# Exploring a minibinder for a DUF3990 protein, substitution by substitution

The target is a DUF3990 domain-containing protein from Eubacteriales.

Target sequence: MKNLYHGTIYLFDEINVSEGRGYKDFGKGFYATAIPAHAERIAIRNKHIAERKREHMIKTQHIKLNPIIAYRYNLIFNEQIDGLSVKVFDKADSEWLRFIVSNRKVKTSAHEFDIVIGPTADAETTAIINDYYDELEAQNYSEEICQKVISELKPENLPKQYFFRTEKAIKTLSFDTIKRQVIG

Starting binder sequence: GLTDEELVDEAIDELIDLFLEYGEDSEEAHRRGEAVQKAHLARMTDPAAKRKLRIEFADYLYG

Modelled complex:
Amino acid sequence: MKNLYHGTIYLFDEINVSEGRGYKDFGKGFYATAIPAHAERIAIRNKHIAERKREHMIKTQHIKLNPIIAYRYNLIFNEQIDGLSVKVFDKADSEWLRFIVSNRKVKTSAHEFDIVIGPTADAETTAIINDYYDELEAQNYSEEICQKVISELKPENLPKQYFFRTEKAIKTLSFDTIKRQVIG
Amino acid sequence: GLTDEELVDEAIDELIDLFLEYGEDSEEAHRRGEAVQKAHLARMTDPAAKRKLRIEFADYLYG
Repeated sequence: MKNLYHGTIYLFDEINVSEGRGYKDFGKGFYATAIPAHAERIAIRNKHIAERKREHMIKTQHIKLNPIIAYRYNLIFNEQIDGLSVKVFDKADSEWLRFIVSNRKVKTSAHEFDIVIGPTADAETTAIINDYYDELEAQNYSEEICQKVISELKPENLPKQYFFRTEKAIKTLSFDTIKRQVIG
Repeated sequence: GLTDEELVDEAIDELIDLFLEYGEDSEEAHRRGEAVQKAHLARMTDPAAKRKLRIEFADYLYG
């Protein structure tokens, strides 16, 4: 058993893979982290984005809306994962780079693993990768260009995430006694 | 004309409009959003504003 955390602005009482957004490092699904502060930063960032979207809508529509609240969900991960297909990236290397770029291109997932565990790009890392997108495509993601891109990243401090793609994978998760906490 | 900080705000407004029109989970919104980013960066000179724009768009598109 392992404690995991999920940061969001949404209230939910069931963990769900179908409500996730595509175009993300490991694909469309449910993301969690073993680091509470990491989940909290994600929740706060998502709150700020939602507030900026609402600010824009208010300027155009004169609408009063309820406050947007950031939550950290507290989870228990059952590490008895026999019978699941699991991919683990120990570090942000060329295999990792190809994997996350392929998933960022699609609304779903560009793989069939039930669970993926590894580093995920922060916004700065994403911006660097995006600046190289045309060059990566032109060189067909050769080891040479991938290593060049990785050399410009500072990947040693990217936090690890646990990604759950399938309903079978989601069954390894349950809520802790205190299901969620308001962060802001 | 617009300052570089005003260009960041304009680009974010345009990205939000794309999400409203095409949906946030849309290939079209993402493709057009990347084009908005490139077009605004080309009009900017302040490295700090450019970095902010790149980070904001990374968060909105891939976060």

All structures and outcomes here are computed predictions, and none has been measured.

## Trial 1: What does L20E do?

L20, in the binder's first helix, makes no consistent contact with the target.

Prediction: The substitution is very helpful and enters the baseline. E20 rests against target M57. Its negative charge may also suit this part of the target, which carries R52 and K53.

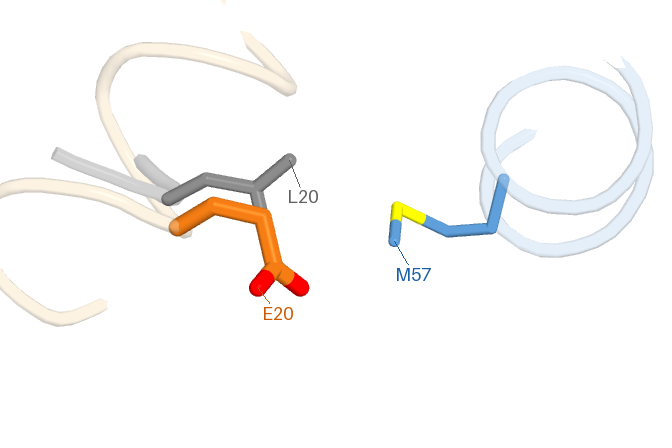
L20E beside target M57, with the old side chain in gray, the new one in orange and target residues in blue. Each close-up shows one of several predicted models, with close polar atoms joined by dashes; the text goes by what most predictions agree on, which may be fewer bonds.

## Trial 2: How does D13E fare?

Binder D13, also in helix 1, forms a salt bridge with target R52 and both hydrogen-bonds to and lies against H56.

Prediction: The longer acid is harmful. E13 keeps those contacts and binder D9 gains a salt bridge to R52, but binder D17 and E20 stop packing on target H56 and M57. The extra carbon may nudge the helix out of place.

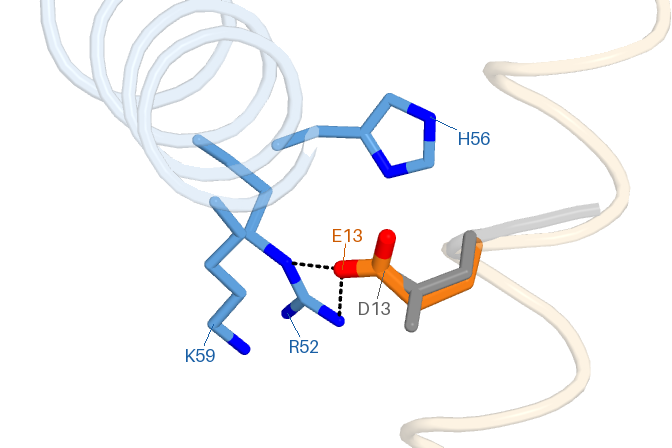
D13E with target R52, H56 and K59.

## Trial 3: What comes of D17S+G63Y?

Binder D17 hydrogen-bonds to and packs against target H56. G63, at the binder's tail, only grazes target R21, K24 and R45.

Prediction: Together they are harmful. Y63 reaches target R45 and I49 and makes a backbone hydrogen bond to K24, while S17 keeps only its hydrogen bond. The binder's D13–H56 and L61–R21 hydrogen bonds to the target disappear, so the new contacts may displace better ones.

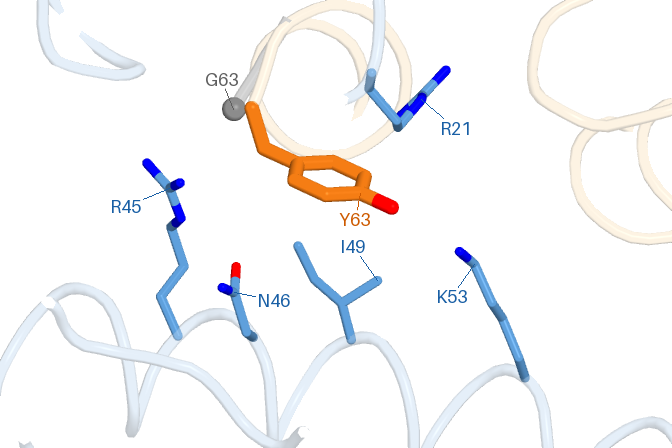
G63Y with target R21, R45, N46, I49 and K53.

## Trial 4: What about E20L+I55L?

Binder E20 touches target M57, and I55, in helix 3, leans on target E124.

Prediction: This pair is harmful. L55 adds contact with target A123, and the restored L20 also reaches M57 this time, though binder D17 no longer packs on H56. Given trial 1, losing the glutamate's charge is the likelier cause.

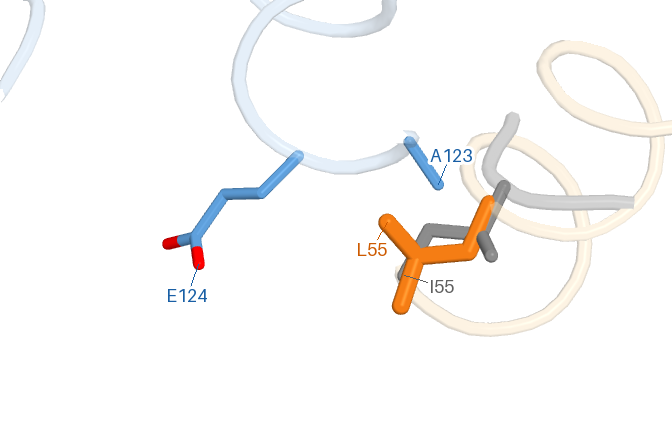
I55L with target A123 and E124.

## Trial 5: How does the binder take H30I+Y60L?

H30, in binder helix 2, hydrogen-bonds to target R21 and sits against Y23. Y60, in helix 3, covers target I49 and K53 and makes a backbone hydrogen bond to R21.

Prediction: The combination is very harmful. I30 still meets Y23 but has no polar group to offer R21, and the shorter L60 scarcely reaches the target. Either loss could be responsible.

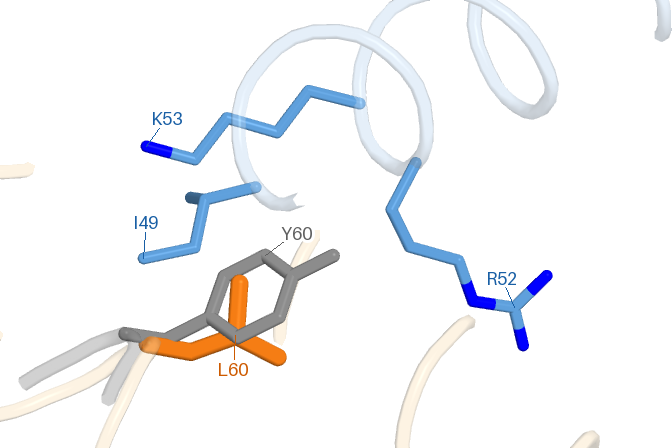
Y60L with target I49, R52 and K53.

## Trial 6: Where does D9N+Y60W lead?

D9, in binder helix 1, makes a backbone hydrogen bond to target R52. Binder Y60 engages target R21, I49 and K53.

Prediction: These substitutions are harmful. Both positions keep their contacts, and W60 adds R52. Elsewhere, binder E20 gains a salt bridge to K53, while binder R54 loses its packing on target D131. The contacts give no clear explanation.

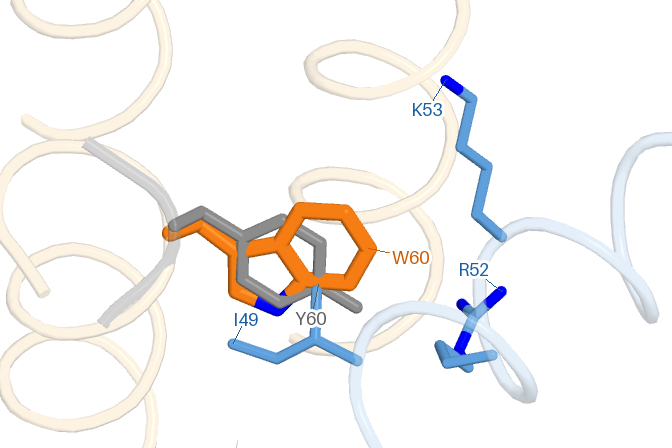
Y60W with target I49, R52 and K53.

## Trial 7: What happens with I12V+D13P?

Binder I12 lies against target R52, while its neighbor D13 links R52 and H56.

Prediction: The pair is very harmful. V12 still touches R52, but P13 loses the salt bridge and hydrogen bond, and binder D9 and I16 also let go of R52. Proline removes the charge and tends to disrupt helices, making it the main suspect.

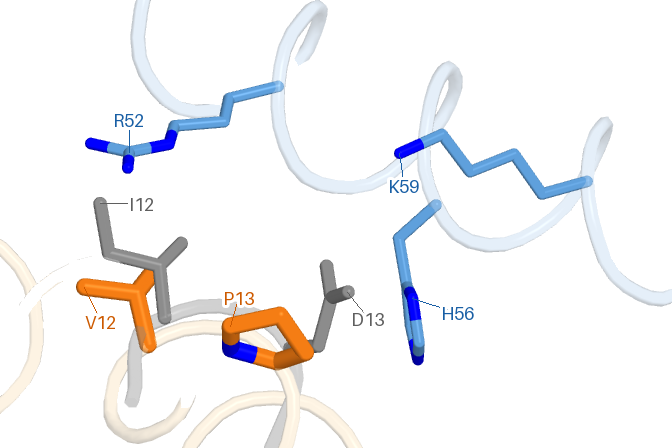
I12V+D13P with target R52, H56 and K59.

## Trial 8: What is the effect of Y60E?

Binder Y60 packs against target I49 and K53, with a backbone hydrogen bond to R21.

Prediction: Glutamate here is very harmful. Only the backbone bond survives, and binder D13 loses its salt bridge to target R52. Despite the positive charges nearby, an acid is probably a poor cover for nonpolar I49.

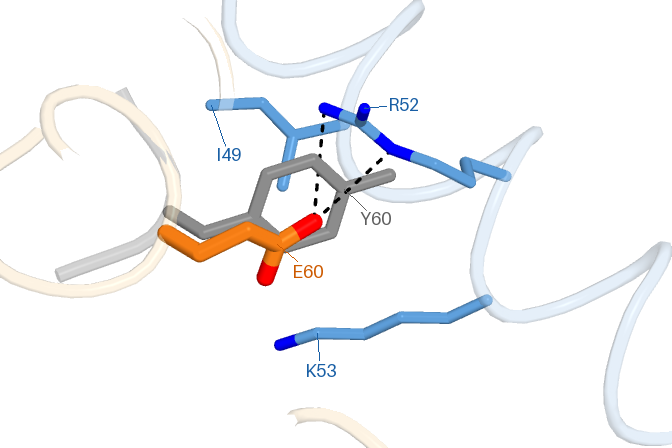
Y60E with target I49, R52 and K53.

## Trial 9: How does E24G play out?

E24, in the loop after binder helix 1, forms a salt bridge with target K53.

Prediction: The change is harmful. G24 merely brushes target R21. Leaving K53 without its acidic partner is the likely cost, and glycine may also loosen the loop.

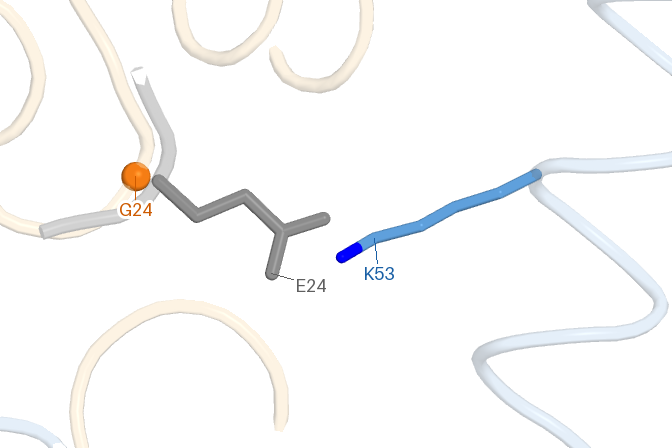
E24G with target K53.

## Trial 10: And D25A?

D25, in the same binder loop, hydrogen-bonds to the backbone of target G22, forms a salt bridge with K28 and touches K107.

Prediction: Alanine is harmful. A25 makes just a backbone hydrogen bond to target Y23. A methyl group can neither accept a hydrogen bond nor pair with lysine, which probably explains the result.

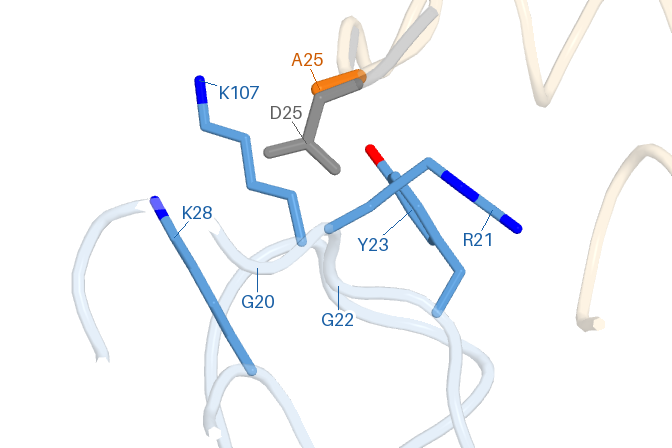
D25A with target G22, Y23, K28, K107 and neighbors.

## Trial 11: What follows from I16K?

I16, in binder helix 1, nestles against target R52, K53 and H56.

Prediction: This substitution is very harmful. K16 touches only H56, and binder D9, I12 and D13 lose contacts with R52. Isoleucine presumably suits the carbon stems of R52 and K53, whereas lysine brings a repelling charge.

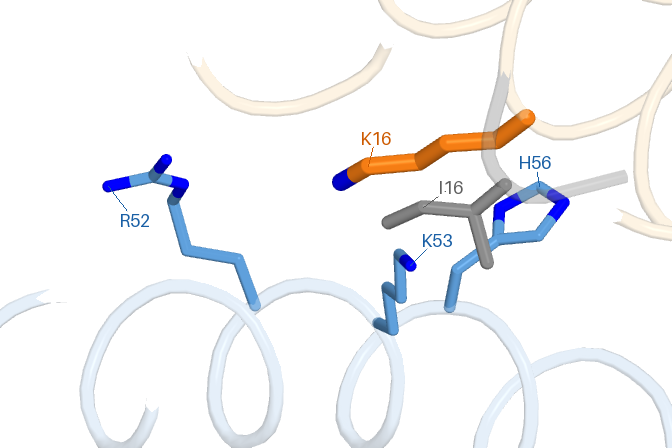
I16K with target R52, K53 and H56.

## Trial 12: What does D13E+Y62S bring?

Binder D13 engages target R52 and H56. Y62, in helix 3, packs against target Y23, R104 and T126.

Prediction: The two together are very harmful. E13 retains the aspartate's contacts, but S62 hardly touches the target. D13E alone costs less, so the additional damage probably comes from removing the aromatic ring.

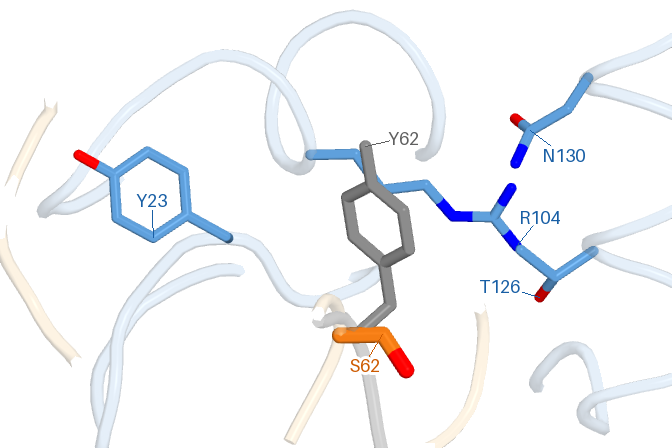
Y62S with target Y23, R104, T126 and N130.

## Trial 13: How does I12L+I55L fare?

Binder I12 contacts target R52, and binder I55 contacts target E124.

Prediction: The pair is helpful, and both substitutions join E20 in the baseline. L12 only skims R52, while L55 spans target A123 and E124. Broader packing may contribute, as may leucine's greater preference for helices, but neither substitution is tested alone.

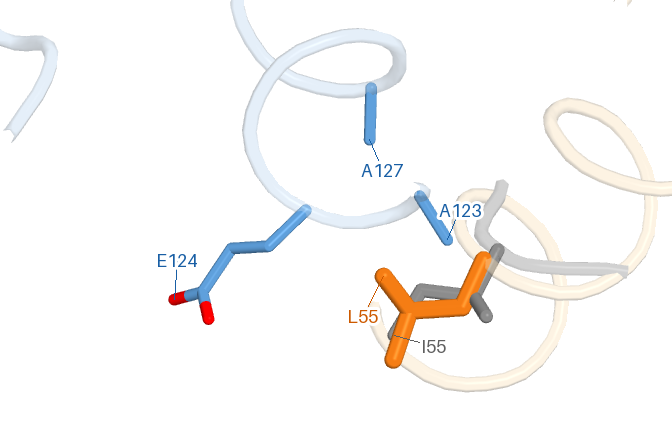
I55L with target A123, E124 and A127.

## Trial 14: What comes of R51N+Y60M?

R51, in binder helix 3, forms a salt bridge with target E124. Binder Y60 meets target R21, I49 and K53.

Prediction: This combination is harmful. N51 makes no lasting contact, and M60 packs on I49 and R52 but gives up K53 and the bond to R21. The missing salt bridge is a plausible cause, though the effects cannot be separated.

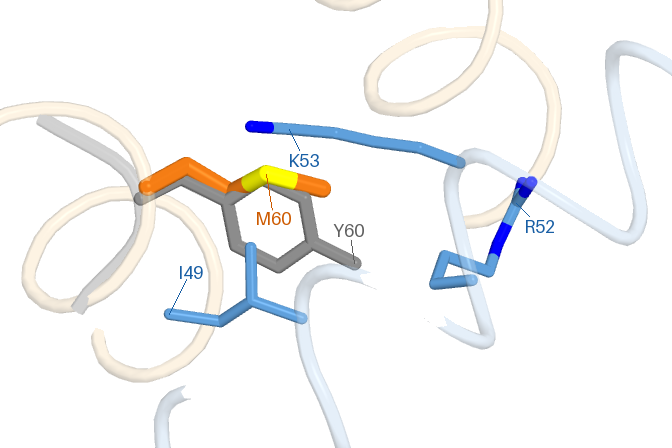
Y60M with target I49, R52 and K53.

## Trial 15: What about E20F+E34A?

Binder E20 rests on target M57. E34, in helix 2, makes only glancing contact with target N130.

Prediction: The substitutions are very harmful. F20 still meets M57 and A34 has no stable contact, while binder I16 and Y62 lose target M57 and Y23, respectively. Position 20 again seems to prefer an acid to a hydrophobic residue, although E34A may share the blame.

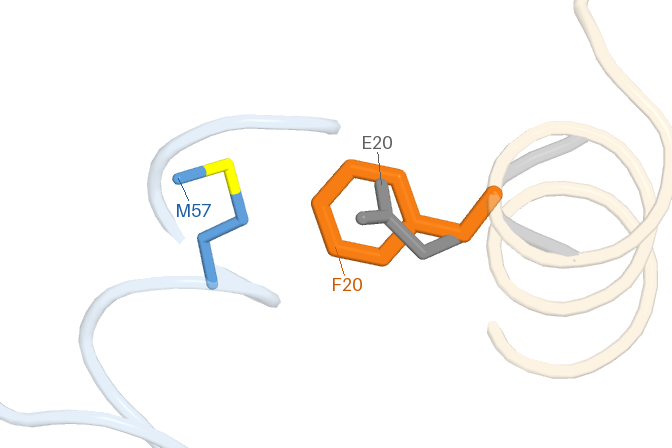
E20F with target M57.

## Trial 16: Where does E27L+Y62F lead?

E27, in binder helix 2, makes a backbone hydrogen bond to target Y23. Binder Y62 lies against target Y23, R104 and T126.

Prediction: The pair is harmless, with little net change, so the baseline stays. L27 preserves the backbone bond, and F62 keeps R104 and T126 but loses Y23. The ring at 62 appears to matter more than its hydroxyl.

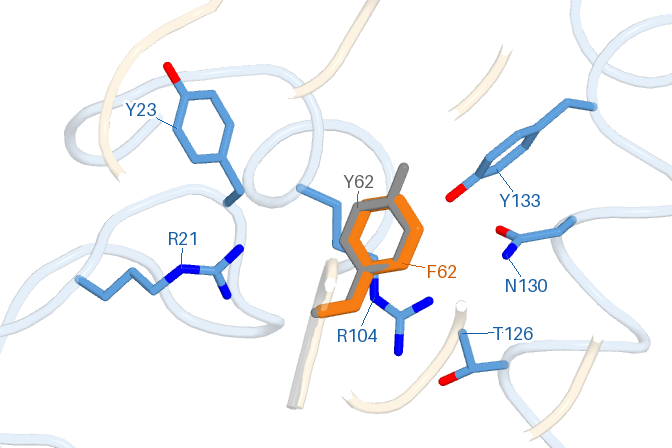
Y62F with target Y23, R104, T126 and neighbors.

## Trial 17: What happens with R31A+Y60R?

R31, in binder helix 2, has no regular target partner. Binder Y60 contacts target R21, I49 and K53.

Prediction: These changes are harmless but bring no gain, and neither is kept. A31 also lacks a partner, and R60 holds only I49, probably through its long carbon stem. Binder D9 and E20 gain salt bridges to target R52 and K53, perhaps offsetting those lost from binder E24 to K53 and binder K38 to D134.

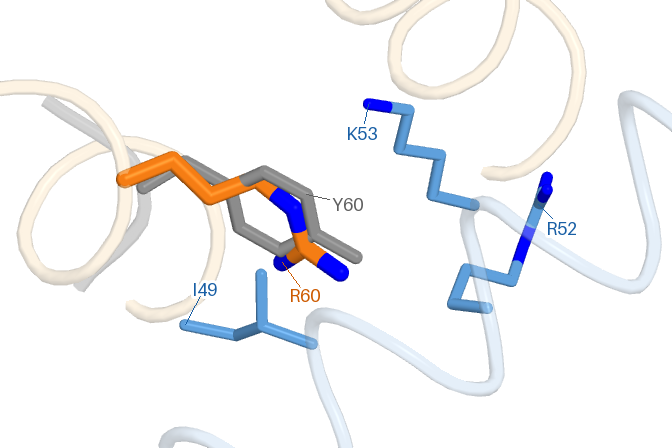
Y60R with target I49, R52 and K53.

## Trial 18: What does D59N+Y60R do?

D59, in binder helix 3, packs against target R45 and forms a salt bridge with it. Next door, Y60 engages target R21, I49 and K53.

Prediction: The pair is helpful and enters the baseline. N59 stays against R45 without the salt bridge, while R60 keeps both I49 and the backbone bond to R21. The other salt bridges shift as in trial 17. Retaining the R21 bond may help, but neither substitution can take sole credit.

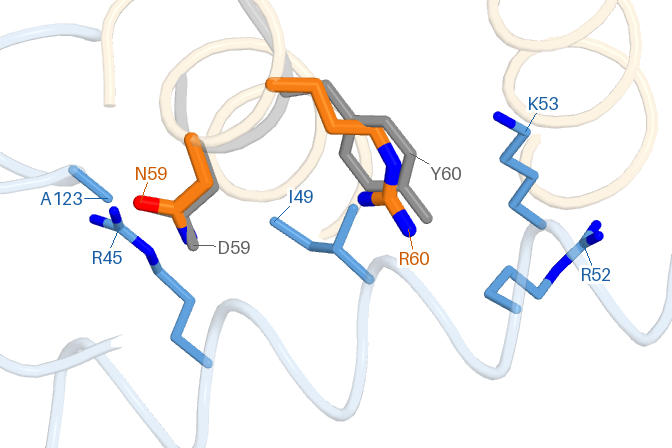
D59N+Y60R with target R45, I49, R52, K53 and A123.

## What does this target want from a binder?

The best design carries I12L+L20E+I55L+D59N+Y60R. It is predicted to be far better than the start, with a confidently modelled interface.

Final binder sequence: GLTDEELVDEALDELIDLFEEYGEDSEEAHRRGEAVQKAHLARMTDPAAKRKLRLEFANRLYG

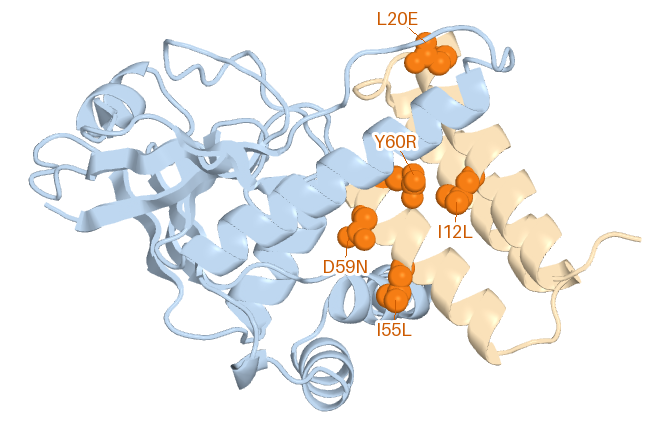
The final complex, with the target in pale blue, the binder in pale orange and side chains that differ from the start as orange spheres.

Along binder helix 1, the predictions favor hydrophobic I16 flanked by acids, facing target R52, K53, H56 and M57. Position 13 prefers aspartate to glutamate, and position 20 prefers glutamate to leucine. Further along, D25 and H30 supply hydrogen bonds to target G22 and R21.

In binder helix 3, the favored design pairs R51 and R54 with target E124 and D131, and sets L55 and A58 against A123. It also has an aromatic ring at 62 against target R104 and T126. Position 60 appears to need a side chain that reaches target I49, though that alone is not enough; arginine alongside N59 does best.

The predictions argue against lysine at binder position 16, glutamate at 60, and stripping the acids from 24 or 25. Proline at 13 and serine at 62 also look costly, although each is tested only in a pair.